Q: How does a small helical binder grip a surface that mixes exposed carboxylates and amides with prolines and aliphatic side chains? Such a site needs hydrogen-bond partners and nonpolar cover close together. The target is a PBP-family phospholipid-binding protein from Lactobacillaceae.

Target sequence: MMKINVPLEKGYLADQYAKYAPATQKIDGYPSQSFPIEITNLPVDTRFLAWTLVDFDSIPVMGFTYIHWIAANYPVLGSEALIPANLAQEGENFTRGQNSLYSQYVDVDNPQIINNYIGPMPPDKDHNYTLTVYALKQALPLPDGFFLNELRQATHNQPVVLEKMSIDILARS

Starting minibinder: MTDEELEELARLAQRKISARANADFLIANYKRGRASRRLVVRGMQEILRDFPELEAEFREKFAEEGLGEVFDEVIASR

Backbone model:
């Protein structure tokens, strides 16, 4: 069974990836530096990863879930992988999806943050952010700019998915 | 210096910050029994391929954490 680790400080996602990141690590006020993700006990035949980072605790605040990061087709070898710090801005050779800044109701048009990671910024209280990792037998047929519904269609009840595992990541207000 | 050149220097500086964050993360997970020695050695070899100038810094960091022999393997199997 996959085990997923992320950088925690006193039980919270480290500040540099979230609300209290330095200004030099924000783009248009959004934390833009993605946290590293370590995955161990990958199923045999895993060749790619996909993942989603979603805030369900946003529902009482704004009426819907908030998508912070979706990515696919990150290549892996063996039973362990490191998704490195700041893959979102520095990374290559994976497929980038659209987060919730892709919206007619938000005055943001910067693809550097819409096609990418935006860090937790819980406005009212500490929020749990749900990270879901998919261990994949092969690459998904998803283009850059894909949406979460397309990831769901490519993975739901599909044999390409060897394992799916979620953890909650607490981010402080 | 052009604005383009300044931006490239800033991106390089950020990549080194990210490299240090990756090293800290690998060490922390290894010490907690959550990462294998193989993952730490391979991860550090990849970092040092991109940033060989950070070798002395990382040797000291690993030594401070009691992991000097792990870092010796990083270098020896490179």
């Amino acid at each position: 069974m996959m085990k997923i680790n992320v950088p925690l400080e006193k039980g919270y996602l480290a500040d540099q990836y979230a609300k209290y990141a330095p200004a030099t690590q924000k783009i248009d006020g959004y934390p833009s530096q993605s946290f590293p993700i370590e995955i161990t006990n990958l199923p045999v035949d895993t060749r790619f990863l996909a993942w989603t980072l979603v805030d369900f605790d946003s529902i009482p605040v704004m009426g819907f879930t908030y998508i912070h990061w979706i990515a696919a087709n990150y290549p892996v070898l063996g039973s362990e992988a490191l998704i490195p710090a700041n893959l979102a801005q520095e990374g290559e050779n994976f497929t980038r999806g659209q987060n919730s800044l892709y919206s007619q109701y938000v005055d943001v048009d910067n693809p550097q943050i819409i096609n990418n990671y935006i860090g937790p910024m819980p406005p009212d209280k500490d929020h749990n952010y749900t990270l879901t990792v998919y261990a994949l037998k092969q690459a998904l047929p998803l283009p850059d700019g894909f949406f979460l519904n397309e990831l769901r269609q490519a993975t739901h009840n599909q044999p390409v998915v060897l394992e799916k595992m979620s953890i909650d990541i607490l981010a402080r207000s | 210096m052009t604005d383009e050149e300044l931006e490239e220097l800033a991106r390089l500086a950020q990549r080194k910050i990210s490299a240090r964050a990756n090293a800290d993360f690998l060490i922390a997970n290894y010490k907690r029994g959550r990462a294998s020695r193989r993952l730490v050695v391979r991860g550090m070899q990849e970092i040092l391929r991109d940033f060989p100038e950070l070798e002395a810094e990382f040797r000291e960091k690993f030594a401070e954490e009691g992991l000097g022999e792990v870092f010796d393997e990083v270098i020896a199997s490179r």

A: Every structure and outcome here is predicted rather than measured. The starting binder lays its first helix across the site, with F25 against target N5, V6, P7, P36, I37, E38 and L82. A loop and the second helix reach target N5, E38 and E80. Each mutant is compared with the parent, the best design so far.

Q: What happens with I17→Y and L39→K in the binder?

A: The pair is computed to be strongly unfavorable. In the parent, I17 only grazes target Q25, while L39 rests against target E38 and E80. Lysine might seem suited to those acids, but the mutant has no reliable pose, so no salt bridge can be claimed.

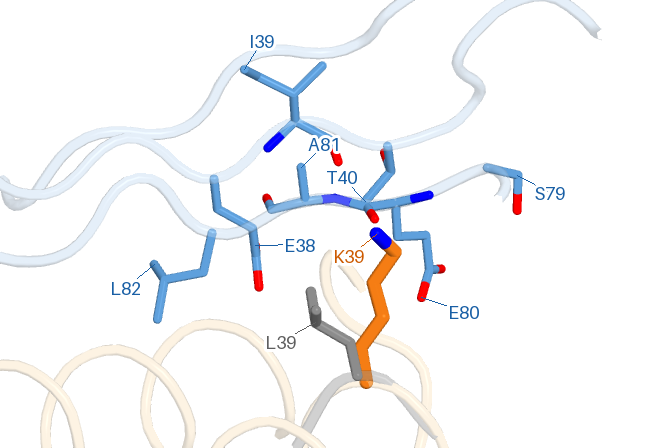
Binder L39→K near target E38, E80 and L82, with the old side chain gray, the new one orange and target residues blue. Only one of the repeated predictions is pictured each time, with dashes for its possible hydrogen bonds; the text goes by what most predictions agree on, which may be fewer bonds.

Q: And N22→T with N29→Q?

A: This mutant is also computed to be strongly unfavorable, and its placement is uncertain. Binder N22 lies against target P84 and A85 and hydrogen-bonds to the A85 backbone; N29 bonds to target E38. Glutamine's extra carbon may push the amide past its partner, though the two substitutions cannot be separated here.

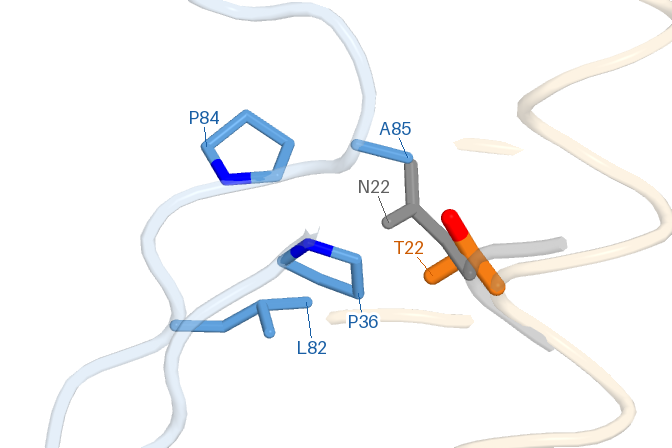
Binder N22→T beside target P36, L82, P84 and A85.

Q: What about N29→S with R38→S?

A: These are computed to be strongly favorable, and the mutant becomes the parent. Serine 29 keeps the hydrogen bond to target E38 without asparagine's packing, so a small hydroxyl seems sufficient. Binder position 38 has no steady contact before or after. Binder S18 also stops packing against target A85, and F25 against target I37, so the contacts leave the gain unexplained.

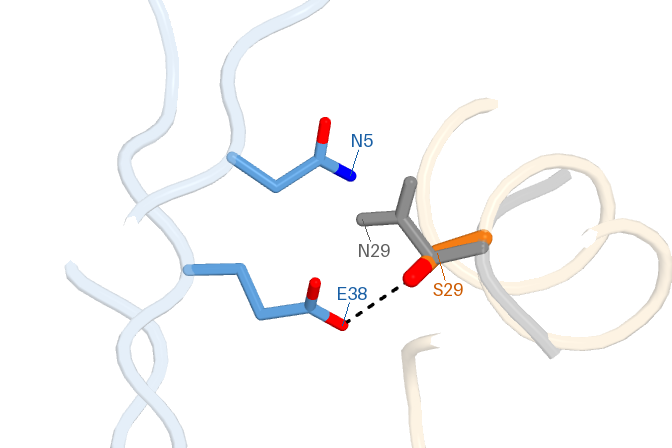
Binder N29→S with target N5 and E38.

Q: How do F25→V and R42→E fare?

A: They are computed to be very unfavorable, with no dependable complex. Valine cannot span the patch that binder F25 covers, including target V6, P7, P36 and L82. Binder R42 just brushes target E80, and glutamate would put like charges close together. Either could contribute.

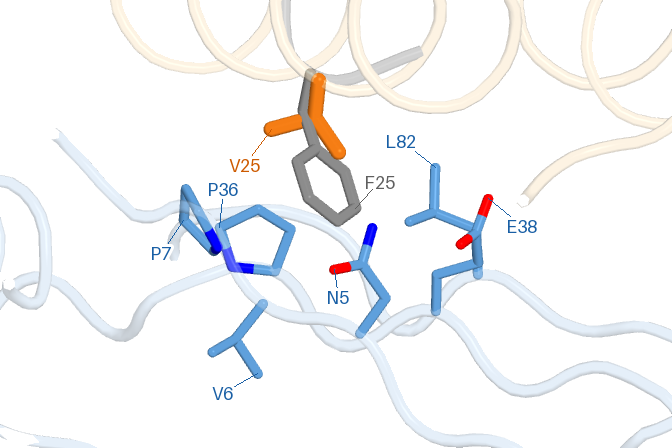
Binder F25→V among target V6, P7, P36 and L82.

Q: Suppose the binder takes N22→M and F25→M?

A: The double methionine is computed to be strongly unfavorable, and the model cannot settle on a pose. Position 22 gives up the polar side chain it had beside the target A85 backbone. Methionine at 25 stays nonpolar, but a flexible chain may be a poor replacement for a flat ring against the target's prolines.

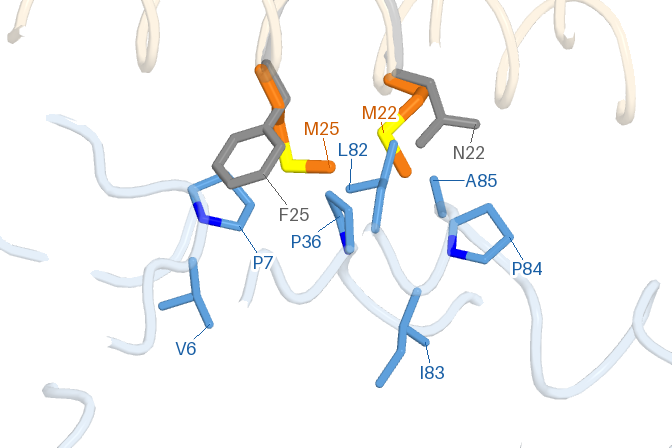
Binder F25→M and N22→M near target P7, P36, P84 and A85.

Q: What do R15→Y and F25→K do?

A: The effect is computed to be heavily unfavorable. Binder R15 lies against target E90, and tyrosine removes the positive charge there. Lysine at 25 brings a charge to a largely nonpolar patch. Both are plausible costs, but no trustworthy pose emerges to distinguish them.

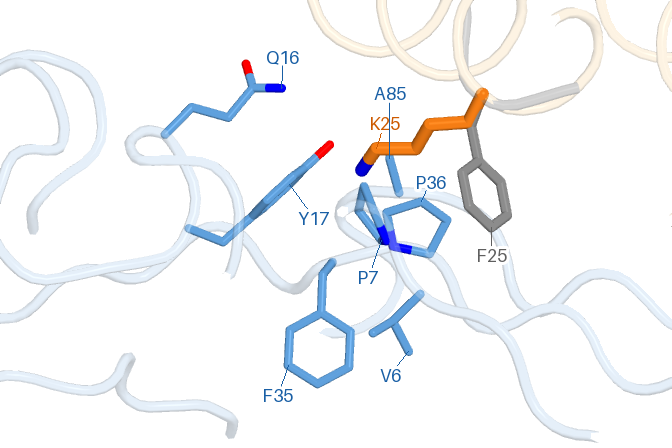
Binder F25→K near target V6, P7 and P36.

Q: And Q14→E together with S29→Q?

A: That is computed to be strongly unfavorable, leaving the binder's position unresolved. In this parent, Q14 only skims target Q25, Q33, N86 and E90, and glutamate could repel the last of these. Glutamine replaces the short serine bonded to target E38. Both mutants with Q29 fare badly, which suggests that length matters there.

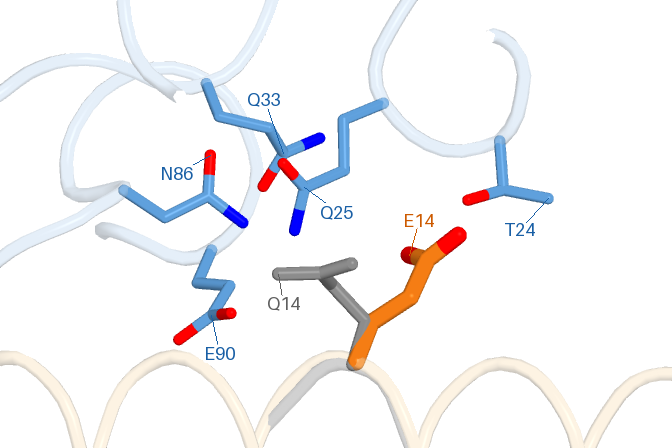
Binder Q14→E near target Q25, Q33, N86 and E90.

Q: What comes of S18→Y with L39→H?

A: A large unfavorable change is computed, without a credible docking arrangement. Binder S18 hydrogen-bonds to target E90, and tyrosine would carry its hydroxyl much farther out. Histidine swaps the leucine lying against target E38 and E80 for a polar ring that may fit less well.

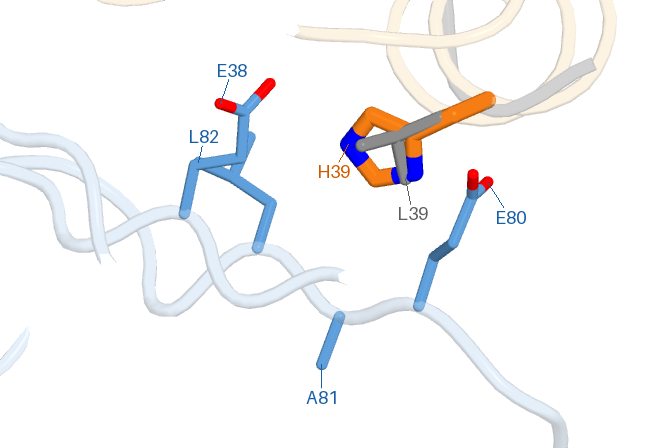
Binder L39→H beside target E38, E80, A81 and L82.

Q: How about N22→T with R34→K?

A: This combination is computed to be favorable and is carried forward. Threonine 22 keeps the bond to the target A85 backbone and packs against L82 and P84, plausibly because it offers both a hydroxyl and a methyl. Lysine 34 still touches target N5 but loses arginine's hydrogen bond. Binder S38 gains a bond to target E80, while F25 leaves target L82.

Neither substitution can take sole credit. Still, T22 is evidently acceptable here, which casts more suspicion on Q29 in the earlier pairing.

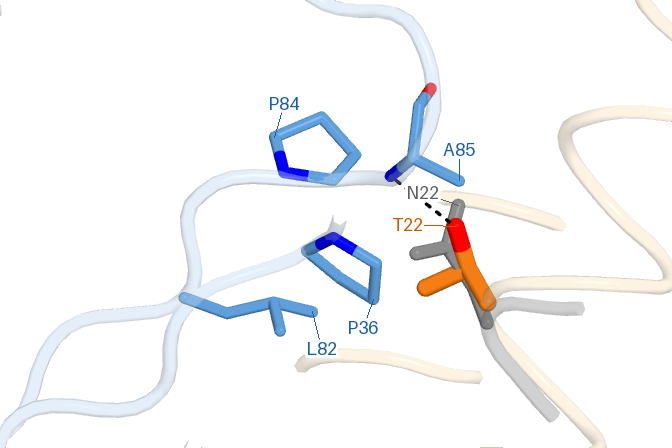
Binder N22→T against target L82, P84 and A85.

Q: From that parent, what about T22→H and K34→Y?

A: The two rings are computed to be strongly unfavorable, and no pose is assigned with confidence. Histidine may be too bulky where binder T22 nestles against target L82, P84 and A85. Tyrosine replaces the flexible lysine touching target N5 and removes a positive charge near an acidic surface.

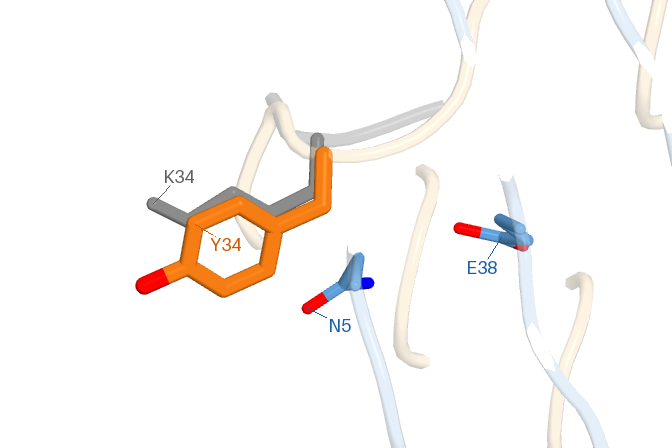
Binder K34→Y near target N5 and E38.

Q: And L26→F with L39→S?

A: This mutant is computed to be very unfavorable, with an indeterminate binding mode. Binder L26 meets target L82, a simple aliphatic contact that phenylalanine may crowd. Serine at 39 removes most of the carbon that lay against target E38 and E80.

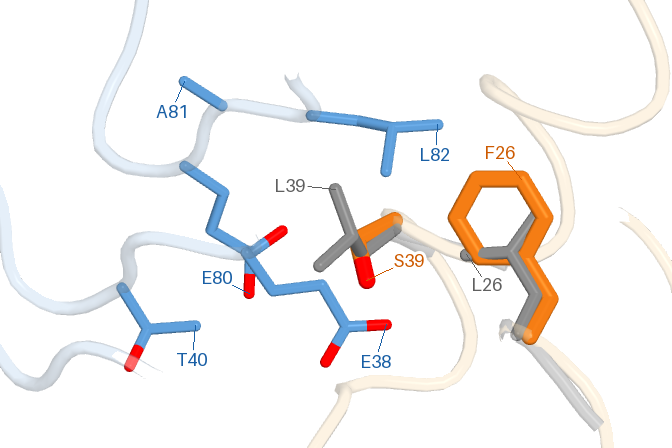
Binder L39→S and L26→F near target E38, E80 and L82.

Q: What follows from T22→I and S36→L?

A: Together they are computed to be strongly unfavorable. Binder T22 bonds to the target A85 backbone and S36 to target E80, and both lose their hydroxyls. Isoleucine keeps threonine's branching, so lost hydrogen bonds are a reasonable suspect, although there is no firm pose to check.

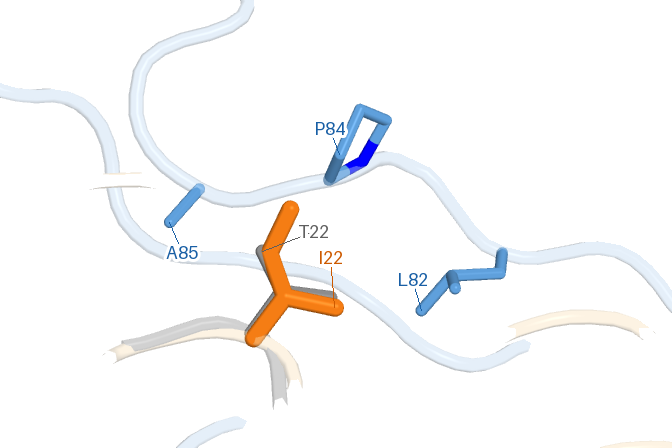
Binder T22→I beside target L82, P84 and A85.

Q: How are F25→Y and L26→Y received?

A: They are computed to be strongly unfavorable, and the complex is poorly defined. Tyrosine keeps the ring at binder position 25 but adds a hydroxyl that may find no room or partner around target V6, P7 and P36. At 26, it puts a larger, more polar group where leucine met target L82.

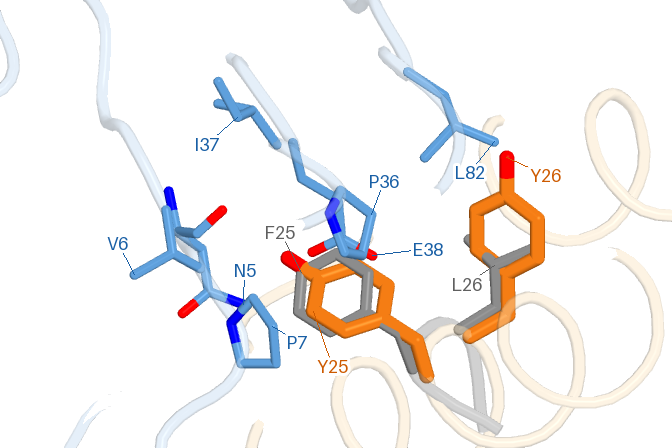
Binder F25→Y and L26→Y near target V6, P7, P36 and L82.

Q: And F25→Y paired with A21→Y?

A: Again the result is computed to be very unfavorable, with no convincing pose. Binder A21 makes only glancing contact with target Q16, Y17 and A85, but that need not mean there is space for a ring. Y25 is shared with the previous mutant, making it suspect without isolating it.

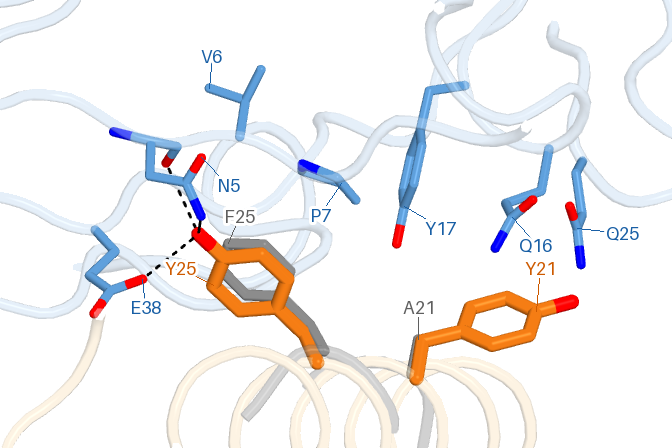
Binder F25→Y and A21→Y near target P7, Q16 and Y17.

Q: What about A35→V with F51→L?

A: The pair is computed to be favorable, giving a new parent. Alanine in the binder's loop hardly reaches target E38, whereas valine packs against it. Position 51 has no steady target contact either way. Binder S36 gains a backbone bond to target E80, and R42 bonds to the E80 backbone; meanwhile, S38 loses its bond to E80 and L39 leaves target E38. The loop may sit more snugly, but an indirect effect of L51 cannot be excluded.

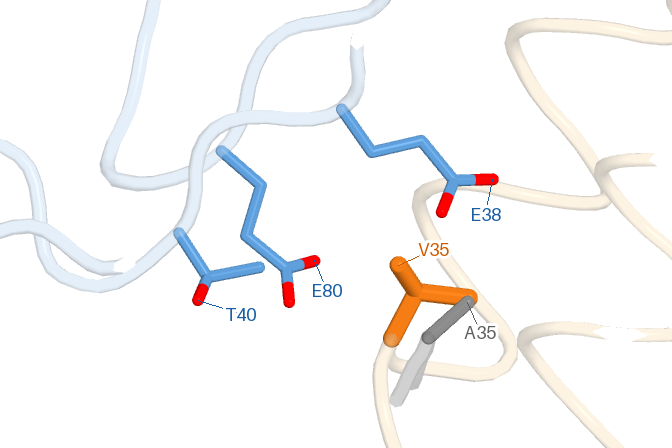
Binder A35→V with target E38, T40 and E80.

Q: What happens with F25→Y and R42→K?

A: A strongly unfavorable outcome is computed, and the binder again lacks a reliable placement. Lysine keeps the charge of binder R42 but may not reproduce its bond to the target E80 backbone. Y25 has now fared badly with three different partners, strengthening the inference that this patch prefers an unsubstituted ring.

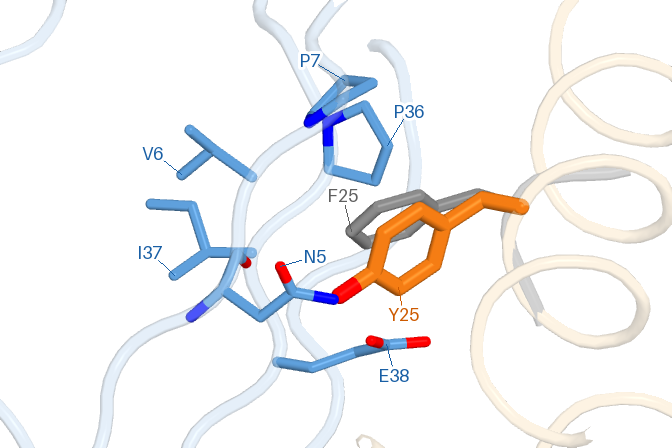
Binder F25→Y among target V6, P7, P36 and I37.

Q: And L39→Y with G43→L?

A: This is computed to be unfavorable, and the binder adopts a different pose. In the parent, L39 packs against target E80 and A81, and G43 scarcely touches target L82. In the mutant, Y39 bonds to the target R47 backbone and lies against P75 and L77, while L43 meets target R47 and F48. The added bulk may not fit the original arrangement, and the new contacts apparently do not compensate.

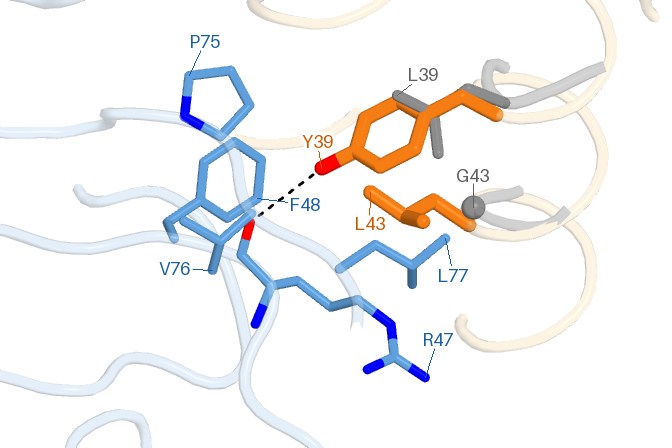
Binder L39→Y and G43→L near target R47, F48, P75 and L77.

Q: Which design comes out best overall?

A: It is the parent carrying N22→T, N29→S, R34→K, A35→V, R38→S and F51→L. It is computed to be strongly favorable relative to the start, with a confidently predicted interface.

Final sequence: MTDEELEELARLAQRKISARATADFLIASYKRGKVSRSLVVRGMQEILRDLPELEAEFREKFAEEGLGEVFDEVIASR

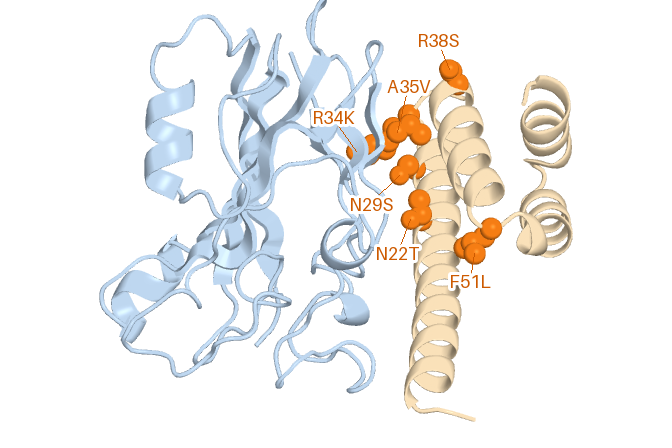
The final complex, with the target pale blue, the binder pale orange and the side chains that differ from the start as orange spheres.

Q: What does this target want from a binder?

A: The predictions favor a nonpolar center, with binder F25 over target V6, P7, P36 and I37, and L26 against target L82. Around it they favor short hydroxyl-bearing residues: S18 for target N86 and E90, T22 for the target A85 backbone, S29 for target N5 and E38, and S36 for target E80.

Medium aliphatic side chains suit the edge, with binder V35 against target E38 and L39 against target E80 and A81. Longer polar residues complete the rim: binder Q14 at target Q33, R15 at E90, K34 at N5 and R42 at the E80 backbone.

The predictions discourage replacing F25, even with tyrosine, as well as using glutamine at 29, putting bulky or purely nonpolar residues at 22, exchanging L39 for polar or aromatic ones, and adding acids near the target's glutamates. Because every substitution comes in a pair, these preferences remain inferences.